The target was a MarR family DNA-binding transcriptional regulator from Actinomycetes.

Target sequence: MARWLTTEEQQAWRGLINLTAQLQSVLGRQLQDEHGISLADYEVLGRLHDAPGNRLRVRDLGASLAWEQSRLSHQLARMQRRGLVEREECETDRRGSTFRLTPAGRTAIVKAAPSHVEAVRRLVFDALSAEQVTQLAAVTDGLLTHLHDTFQAAEESVTAD

Starting binder: SEAEDEAEFRREYERRMAANPSHQEALRAYVENGSEEALRELRMIASNYAWEYQEWLRRKRRQ

Predicted structure:
């Protein structure tokens, strides 16, 4: 028997969904207007910038972003045409390509990050008290841990079959 | 323990940074020239430490 969300759960759920959608829209415009890159560009560049070798396998990059591989492949192709990332050939890699950050890609992420962080501060954290920030971090960490535990349990069940 | 977990992660994190060309270039520029752009890049990289540690803990909990 399906159990519906309570009134408070519904409020929180709709708040979460609408907040993330609106933040993605506003922050994507900020990046486009100020730096000529999309939010998707920014997220890919950031992951590669942080990675050892400034490179990641497509599978690992997709897992980190929580993106489907077809979406990621299209994004990487667009970014490669713009010179921001480059596909590397690996003779022993049977799972597909590895992508690395180019010098232009490094320049793009390093240039964009300060103003992007300032936008995040203005849009979110300037509206919150220090206590609210602590509570938000705790709630999101707890939910991410729960999701991670749930996905791992489901993955083990599938592979065991 | 928590202290042992953080020590283990710190060693892995340091290995990752040592293998990261952007980090190594920024570190060299800061140490050799005092570059403020390099310091900003180093701070950008470092800002992810706490997040990466929590992600690492979540993956480790299942082992």
């Amino acid at each position: 028997m399906a159990r519906w969300l309570t009134t408070e759960e519904q409020q929180a759920w709709r708040g979460l969904i609408n907040l993330t959608a609106q933040l993605q829209s506003v922050l994507g415009r900020q990046l486009q207007d100020e730096h000529g890159i999309s939010l998707a560009d920014y997220e890919v560049l950031g992951r590669l910038h942080d990675a050892p070798g400034n490179r990641l396998r497509v599978r690992d990059l997709g897992a980190s972003l929580a993106w489907e591989q077809s979406r990621l492949s299209h994004q990487l192709a667009r970014m490669q045409r713009r010179g921001l990332v480059e596909r590397e050939e690996c003779e022993t890699d049977r799972r597909g390509s590895t992508f690395r950050l180019t010098p232009a890609g490094r320049t793009a992420i390093v240039k964009a990050a300060p103003s992007h962080v300032e936008a995040v501060r203005r849009l979110v954290f300037d509206a919150l008290s220090a206590e609210q920030v602590t509570q938000l971090a705790a709630v999101t960490d707890g939910l991410l841990t729960h999701l991670h535990d749930t996905f791992q349990a489901a993955e083990e069940s599938v592979t065991a079959d | 323990s928590e202290a042992e977990d953080e020590a283990e992660f710190r060693r892995e994190y340091e290995r990752r940074m040592a293998a990261n060309p952007s980090h190594q270039e920024a570190l060299r520029a800061y140490v050799e020239n005092g570059s403020e752009e390099a310091l900003r890049e180093l701070r950008m990289i470092a800002s992810n430490y706490a997040w990466e540690y929590q992600e690492w803990l979540r993956r480790k909990r299942r082992q």

All structures and effects described here were predicted by computation rather than measured, and real binding may differ.

The first step, p.Glu55Gln, neutralized a residue in the binder's third helix that made no lasting contact with the target. Calculations indicated that it disfavored complex formation, so the starting design remained the baseline. Gln55 found no partner either. Binder Arg16 gained a hydrogen bond to the backbone of target Asp50, but binder Trp51 and Arg58 lost contact with target Leu144, and Arg58 also left His148. These indirect losses may explain the decline.

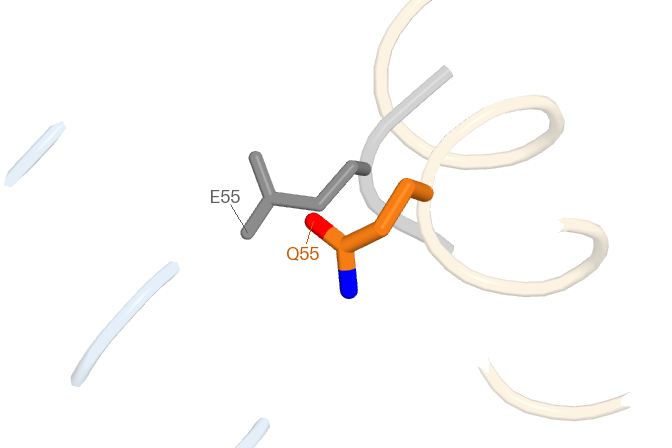
Close-up of p.Glu55Gln, with the old side chain gray and the new one orange; target residues, otherwise blue, are too distant to appear. These views use one predicted model apiece and draw its polar contacts as dashes; the text goes by what most predictions agree on, which may be fewer bonds.

Next, p.Met44His/p.Arg58Glu altered two sites in the same helix. Met44 had rested against target His49 and Ala113, while Arg58 had formed a salt bridge with target Asp141, hydrogen-bonded to Thr145 and lain along Leu144, Thr145 and His148. The predicted interaction suffered badly, and the pair was dropped. No reliable binding arrangement emerged. Glu58 would probably repel Asp141, and His44 may have been too polar, but their effects could not be separated.

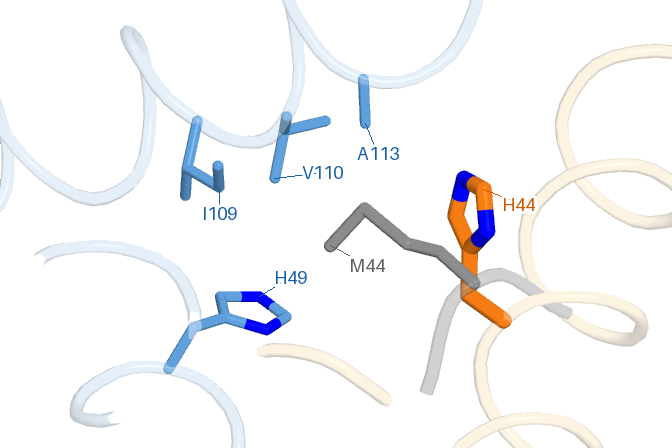
p.Met44His overlaid on the earlier pose, with target His49, Ile109, Val110 and Ala113.

The following step examined p.Ile45Met, at a third-helix position touching target His49. Predicted binding was enhanced, and this variant became the baseline. Met45 touched the same histidine, while binder Arg62 lost its contact with target His148. The contacts did not explain the gain, though a flexible, unbranched side chain may fit the ring more comfortably.

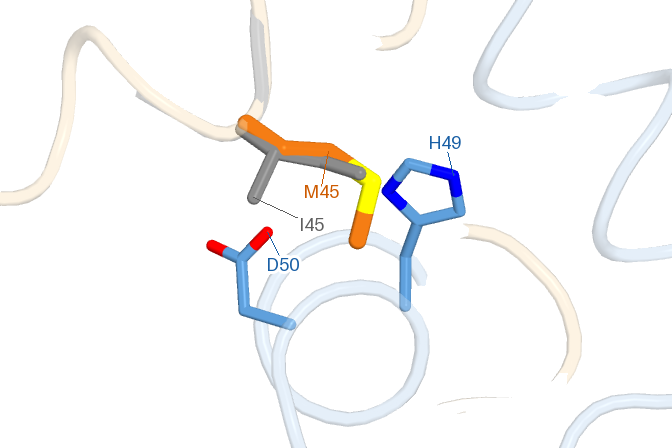
p.Ile45Met with target His49 and Asp50.

The replacement p.Glu41Gln changed a third-helix residue that hydrogen-bonded to target His49, packed against His49 and Val110, and formed a salt bridge with Arg106. Judged against the baseline, it conferred greatly diminished predicted binding and was discarded. The variant could not be placed on the target with confidence. Glutamine preserves glutamate's size and can still hydrogen-bond, which pointed to the negative charge as the essential feature.

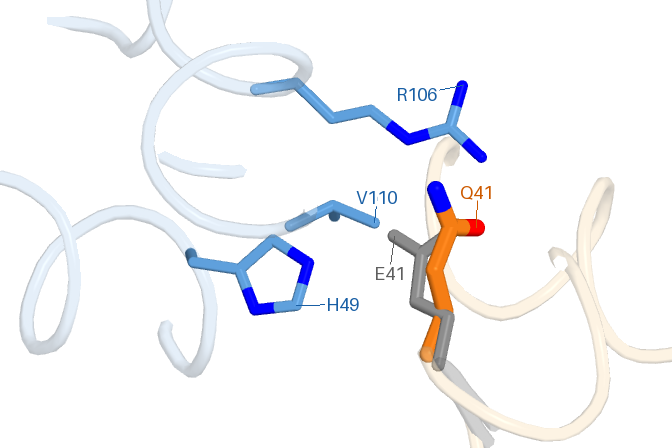
p.Glu41Gln overlaid on the earlier pose, with target His49, Arg106 and Val110.

In the loop between the binder's first two helices, p.Asn20Gln lengthened a side chain that hydrogen-bonded to target Asn54 and the backbone of His49 and Ala51. This made for a much worse binder in the prediction, and Asn20 stayed. The complex had no dependable geometry. Backbone partners offer little give, so one extra methylene probably pushed the amide out of register.

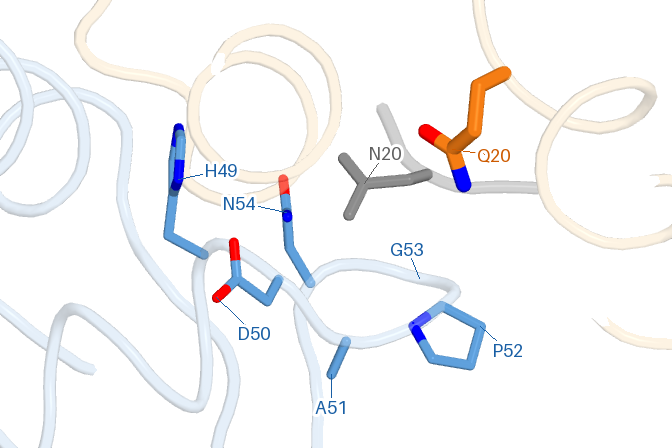
p.Asn20Gln overlaid on the earlier pose, with target residues His49 through Asn54.

Then came p.Ala19Glu/p.Gln54Arg. Ala19, in the first helix, shared a backbone-to-backbone hydrogen bond with target Gly53, and Gln54, in the third, only grazed target Asp141. Relative to the baseline, the pair made the predicted interaction stronger, and both replacements were carried forward. Glu19 kept the backbone bond, while Arg54 formed a salt bridge with Asp141. That second positive charge beside the aspartate was the likelier cause, although neither replacement was tested alone.

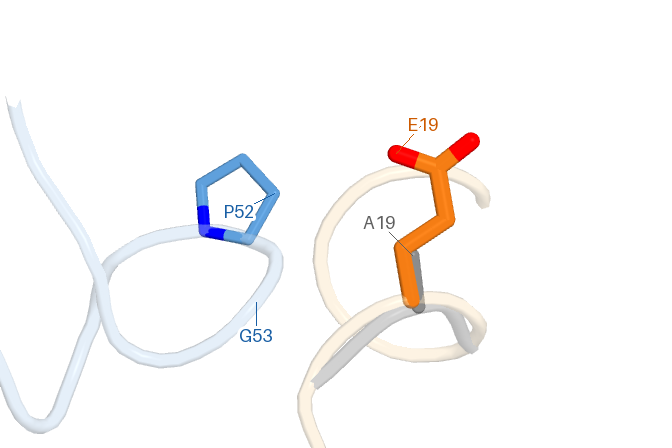
p.Ala19Glu with target Pro52 and Gly53.

With p.Pro21Leu/p.Met45Gly, the binder exchanged the proline opening its second helix, which sat against target Gly53 and Asn54, and the methionine on target His49. Calculations indicated that this strongly disfavored complex formation, so the baseline stood. No convincing docking was found. Glycine offers no side chain for packing and tends to loosen helices, while losing proline may have relaxed the turn carrying binder Asn20. Either could have been responsible.

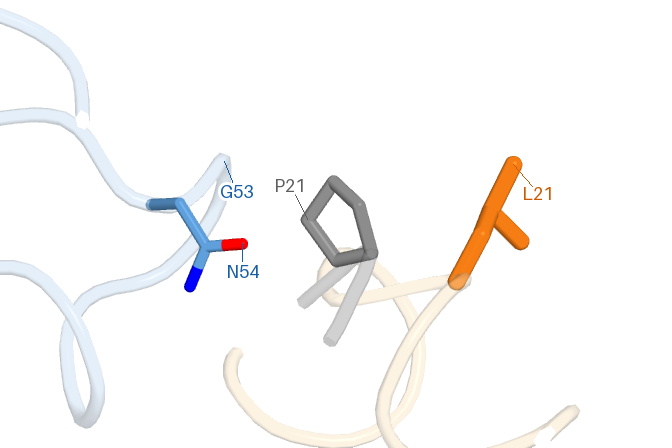
p.Pro21Leu overlaid on the earlier pose, with target Gly53 and Asn54.

The step p.Glu19Asp/p.Glu41Val shortened the residue backbone-bonded to target Gly53 and replaced the glutamate engaging target His49, Arg106 and Val110. The modelled interaction suffered severely, and neither replacement was kept. Asp19 retained its backbone bond, but Val41 touched only Val110. Binder Ser22 gained hydrogen bonds to target His49 and Arg106 while losing its backbone bond to Asn54. Given the Gln41 result, the missing charge was the likely main cost.

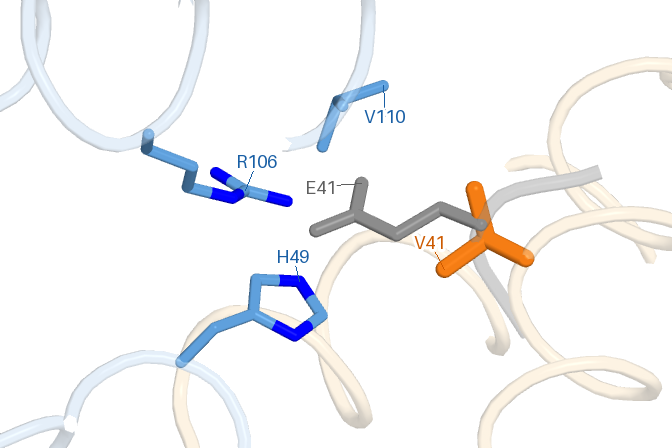
p.Glu41Val with target His49, Arg106 and Val110.

Another step, p.Glu41Asn/p.Arg61Tyr, changed that same glutamate along with an arginine in the binder's tail, which lay against target Thr145 and formed a salt bridge with Asp149. Predicted binding was sharply diminished, and the pair was set aside. The binder's position became uncertain. Both replacements removed a charged partner, but losing Glu41 could have sufficed, leaving the importance of Arg61 unresolved.

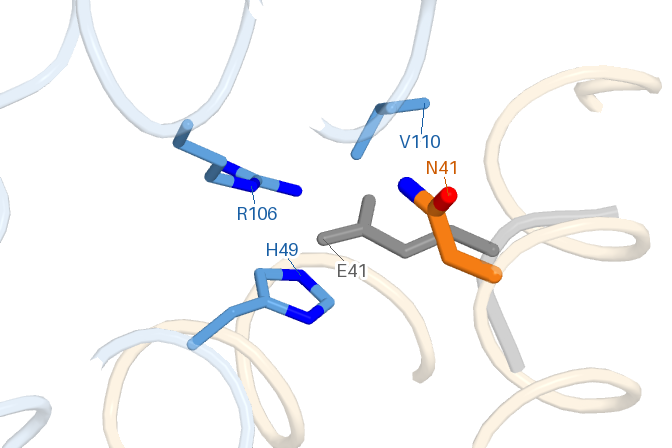
p.Glu41Asn overlaid on the earlier pose, with target His49, Arg106 and Val110.

In p.Arg54Tyr/p.Arg58Trp, aromatics replaced both arginines paired with target Asp141, of which Arg58 also packed along Leu144, Thr145 and His148. Compared with the baseline, this conferred far poorer predicted binding, so the arginines remained. No trustworthy complex resulted. Rings can cover nonpolar surface, but these presumably left Asp141 without a countercharge and may have been too bulky.

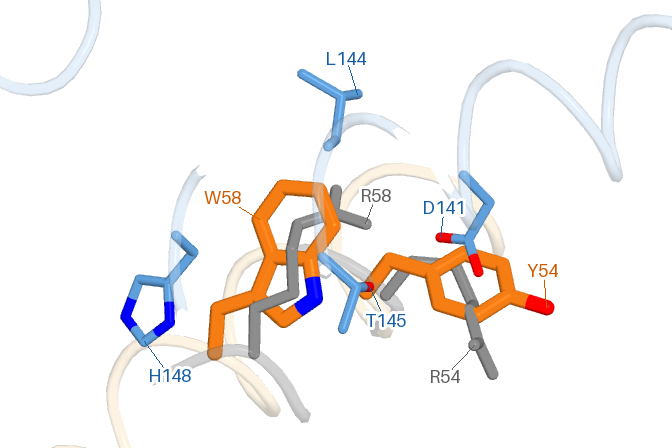
p.Arg54Tyr/p.Arg58Trp overlaid on the earlier pose, with target Asp141, Leu144, Thr145 and His148.

The replacements p.Asn20Glu/p.Pro21Asn altered adjacent residues: the asparagine bonded to target His49, Ala51 and Asn54, and the proline against Gly53 and Asn54. They were predicted to make a far worse binder and were not adopted. Again, no binding mode was well supported. Glutamate shares glutamine's extra length and cannot donate hydrogen bonds to backbone carbonyls, so position 20 alone might explain the result.

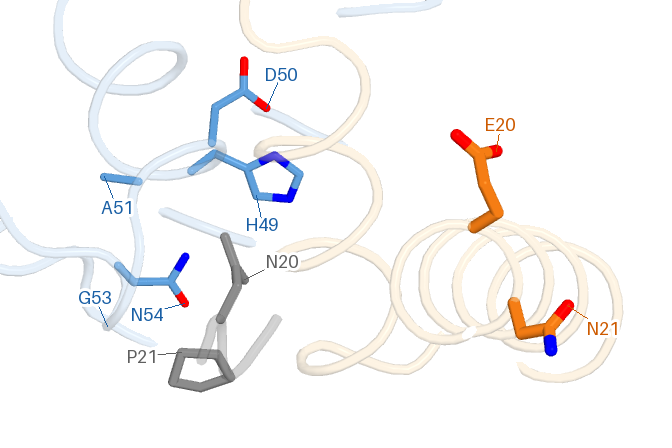
p.Asn20Glu/p.Pro21Asn overlaid on the earlier pose, with target His49, Asp50, Ala51, Gly53 and Asn54.

Back in the third helix, p.Met44Phe/p.Glu52Asn replaced the methionine on target His49 and Ala113 and a glutamate lying near the similarly charged target Asp50. The computed interaction was stronger than the baseline's, and this variant took its place. Phe44 kept both contacts and reached target Ile109, while Asn52 hydrogen-bonded to Asp50. Fuller nonpolar packing and relief of charge repulsion were both plausible contributors, and neither was isolated.

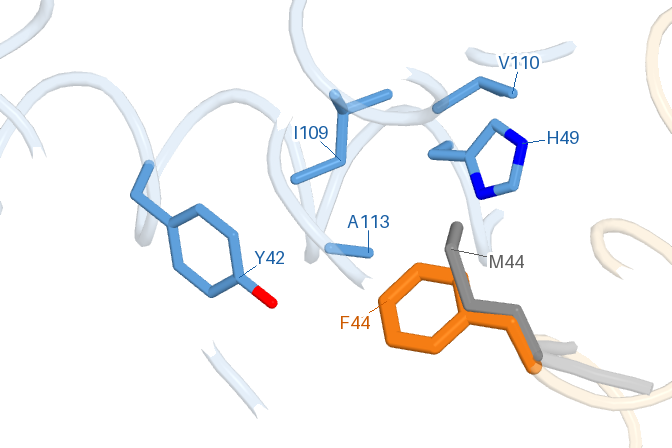
p.Met44Phe with target Tyr42, His49, Ile109, Val110 and Ala113.

At the binder's C-terminus, p.Gln63Met replaced a residue that brushed target Gln152 and Glu156. Calculations indicated that it was roughly neutral toward complex formation, and the baseline was retained. Met63 made no persistent contact, suggesting that this position contributed little with either side chain.

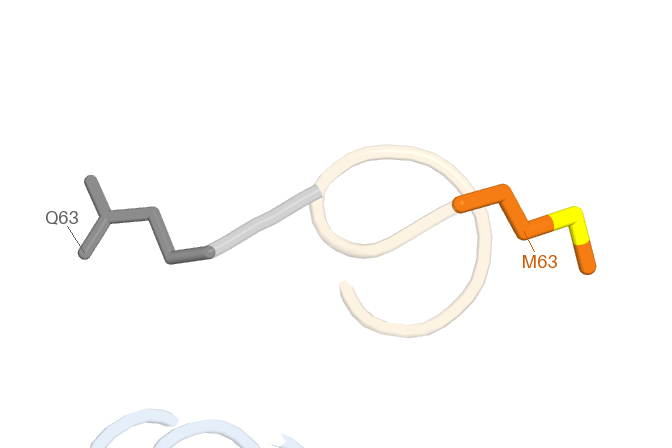
p.Gln63Met, with the earlier binder overlaid on the new pose and no target residue near enough to appear.

The step p.Met45Ser/p.Arg54Ala shrank the side chain resting on target His49 and one of those paired with target Asp141. The predicted interaction suffered greatly, and the step was not carried forward. The variant lacked a credible bound position. Small residues probably could not reach either partner, so two separate patches would have lost support at once.

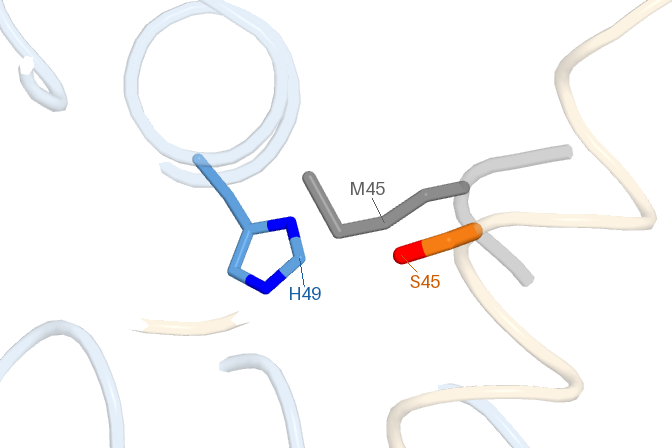
p.Met45Ser with target His49.

Two charges were reversed in p.Glu19Lys/p.Glu25Lys. Glu19 bonded to target Gly53 through its backbone, whereas Glu25, in the second helix, packed against target Arg106 and formed a salt bridge with it. Binding was predicted to fall steeply, and both glutamates stayed. The complex could not be modelled with confidence. Repulsion between Lys25 and Arg106 seemed the likelier cause, since the bond at position 19 needed no side chain.

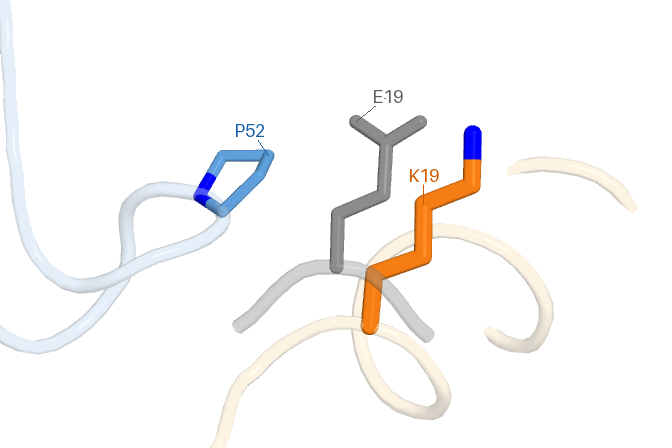
p.Glu19Lys with target Pro52.

In p.Arg16Lys/p.Ala26Val, the first-helix arginine lying against target Pro52 changed together with a second-helix alanine at the edge of target Arg106. Judged against the baseline, the pair conferred much weaker predicted binding and was dropped. No reliable placement emerged, and the modest original contacts did not explain so large a decline. Lysine may have covered the proline less well, or the branched valine may have disturbed its helix.

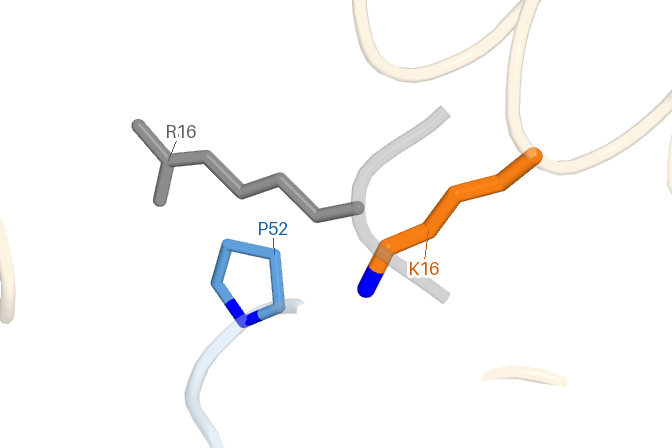
p.Arg16Lys overlaid on the earlier pose, with target Pro52.

The best design overall carried p.Ala19Glu/p.Met44Phe/p.Ile45Met/p.Glu52Asn/p.Gln54Arg. It was predicted to bind far better than the starting design, with a confidently modelled interface.

Final binder: SEAEDEAEFRREYERRMAENPSHQEALRAYVENGSEEALRELRFMASNYAWNYREWLRRKRRQ

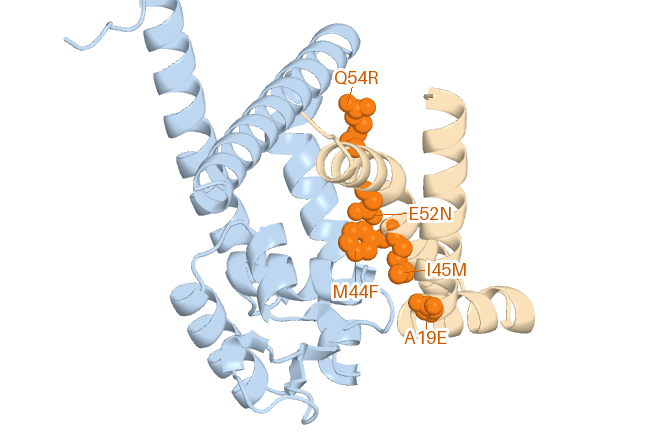
The whole final complex, with the target pale blue, the binder pale orange and side chains that differ from the start as orange spheres.

Taken together, the predictions favored acidic residues facing target Arg106, at binder position 25 and especially 41. They favored a short amide at binder position 20 to bond with the target's His49 to Asn54 stretch, supported by binder Arg16, Pro21 and Ser22. Around target His49, Ile109 and Ala113, they favored substantial nonpolar side chains, with phenylalanine at binder position 44 and methionine at 45, plus a neutral hydrogen-bonding residue at 52 for target Asp50. Along the target's Asp141 to Asp149 helix, the preferred design placed arginines at 54, 58 and 61 and rested Trp51 on target Leu144.

The clearest things to avoid, each predicted to be harmful on its own, were neutralizing binder Glu41, lengthening Asn20 and, less severely, turning Glu55 into glutamine despite its lack of direct contact. On the weaker evidence of paired replacements, the predictions also disfavored tiny residues at binder position 45, aromatics in place of Arg54 and Arg58, and like charges facing target Arg106 or Asp141.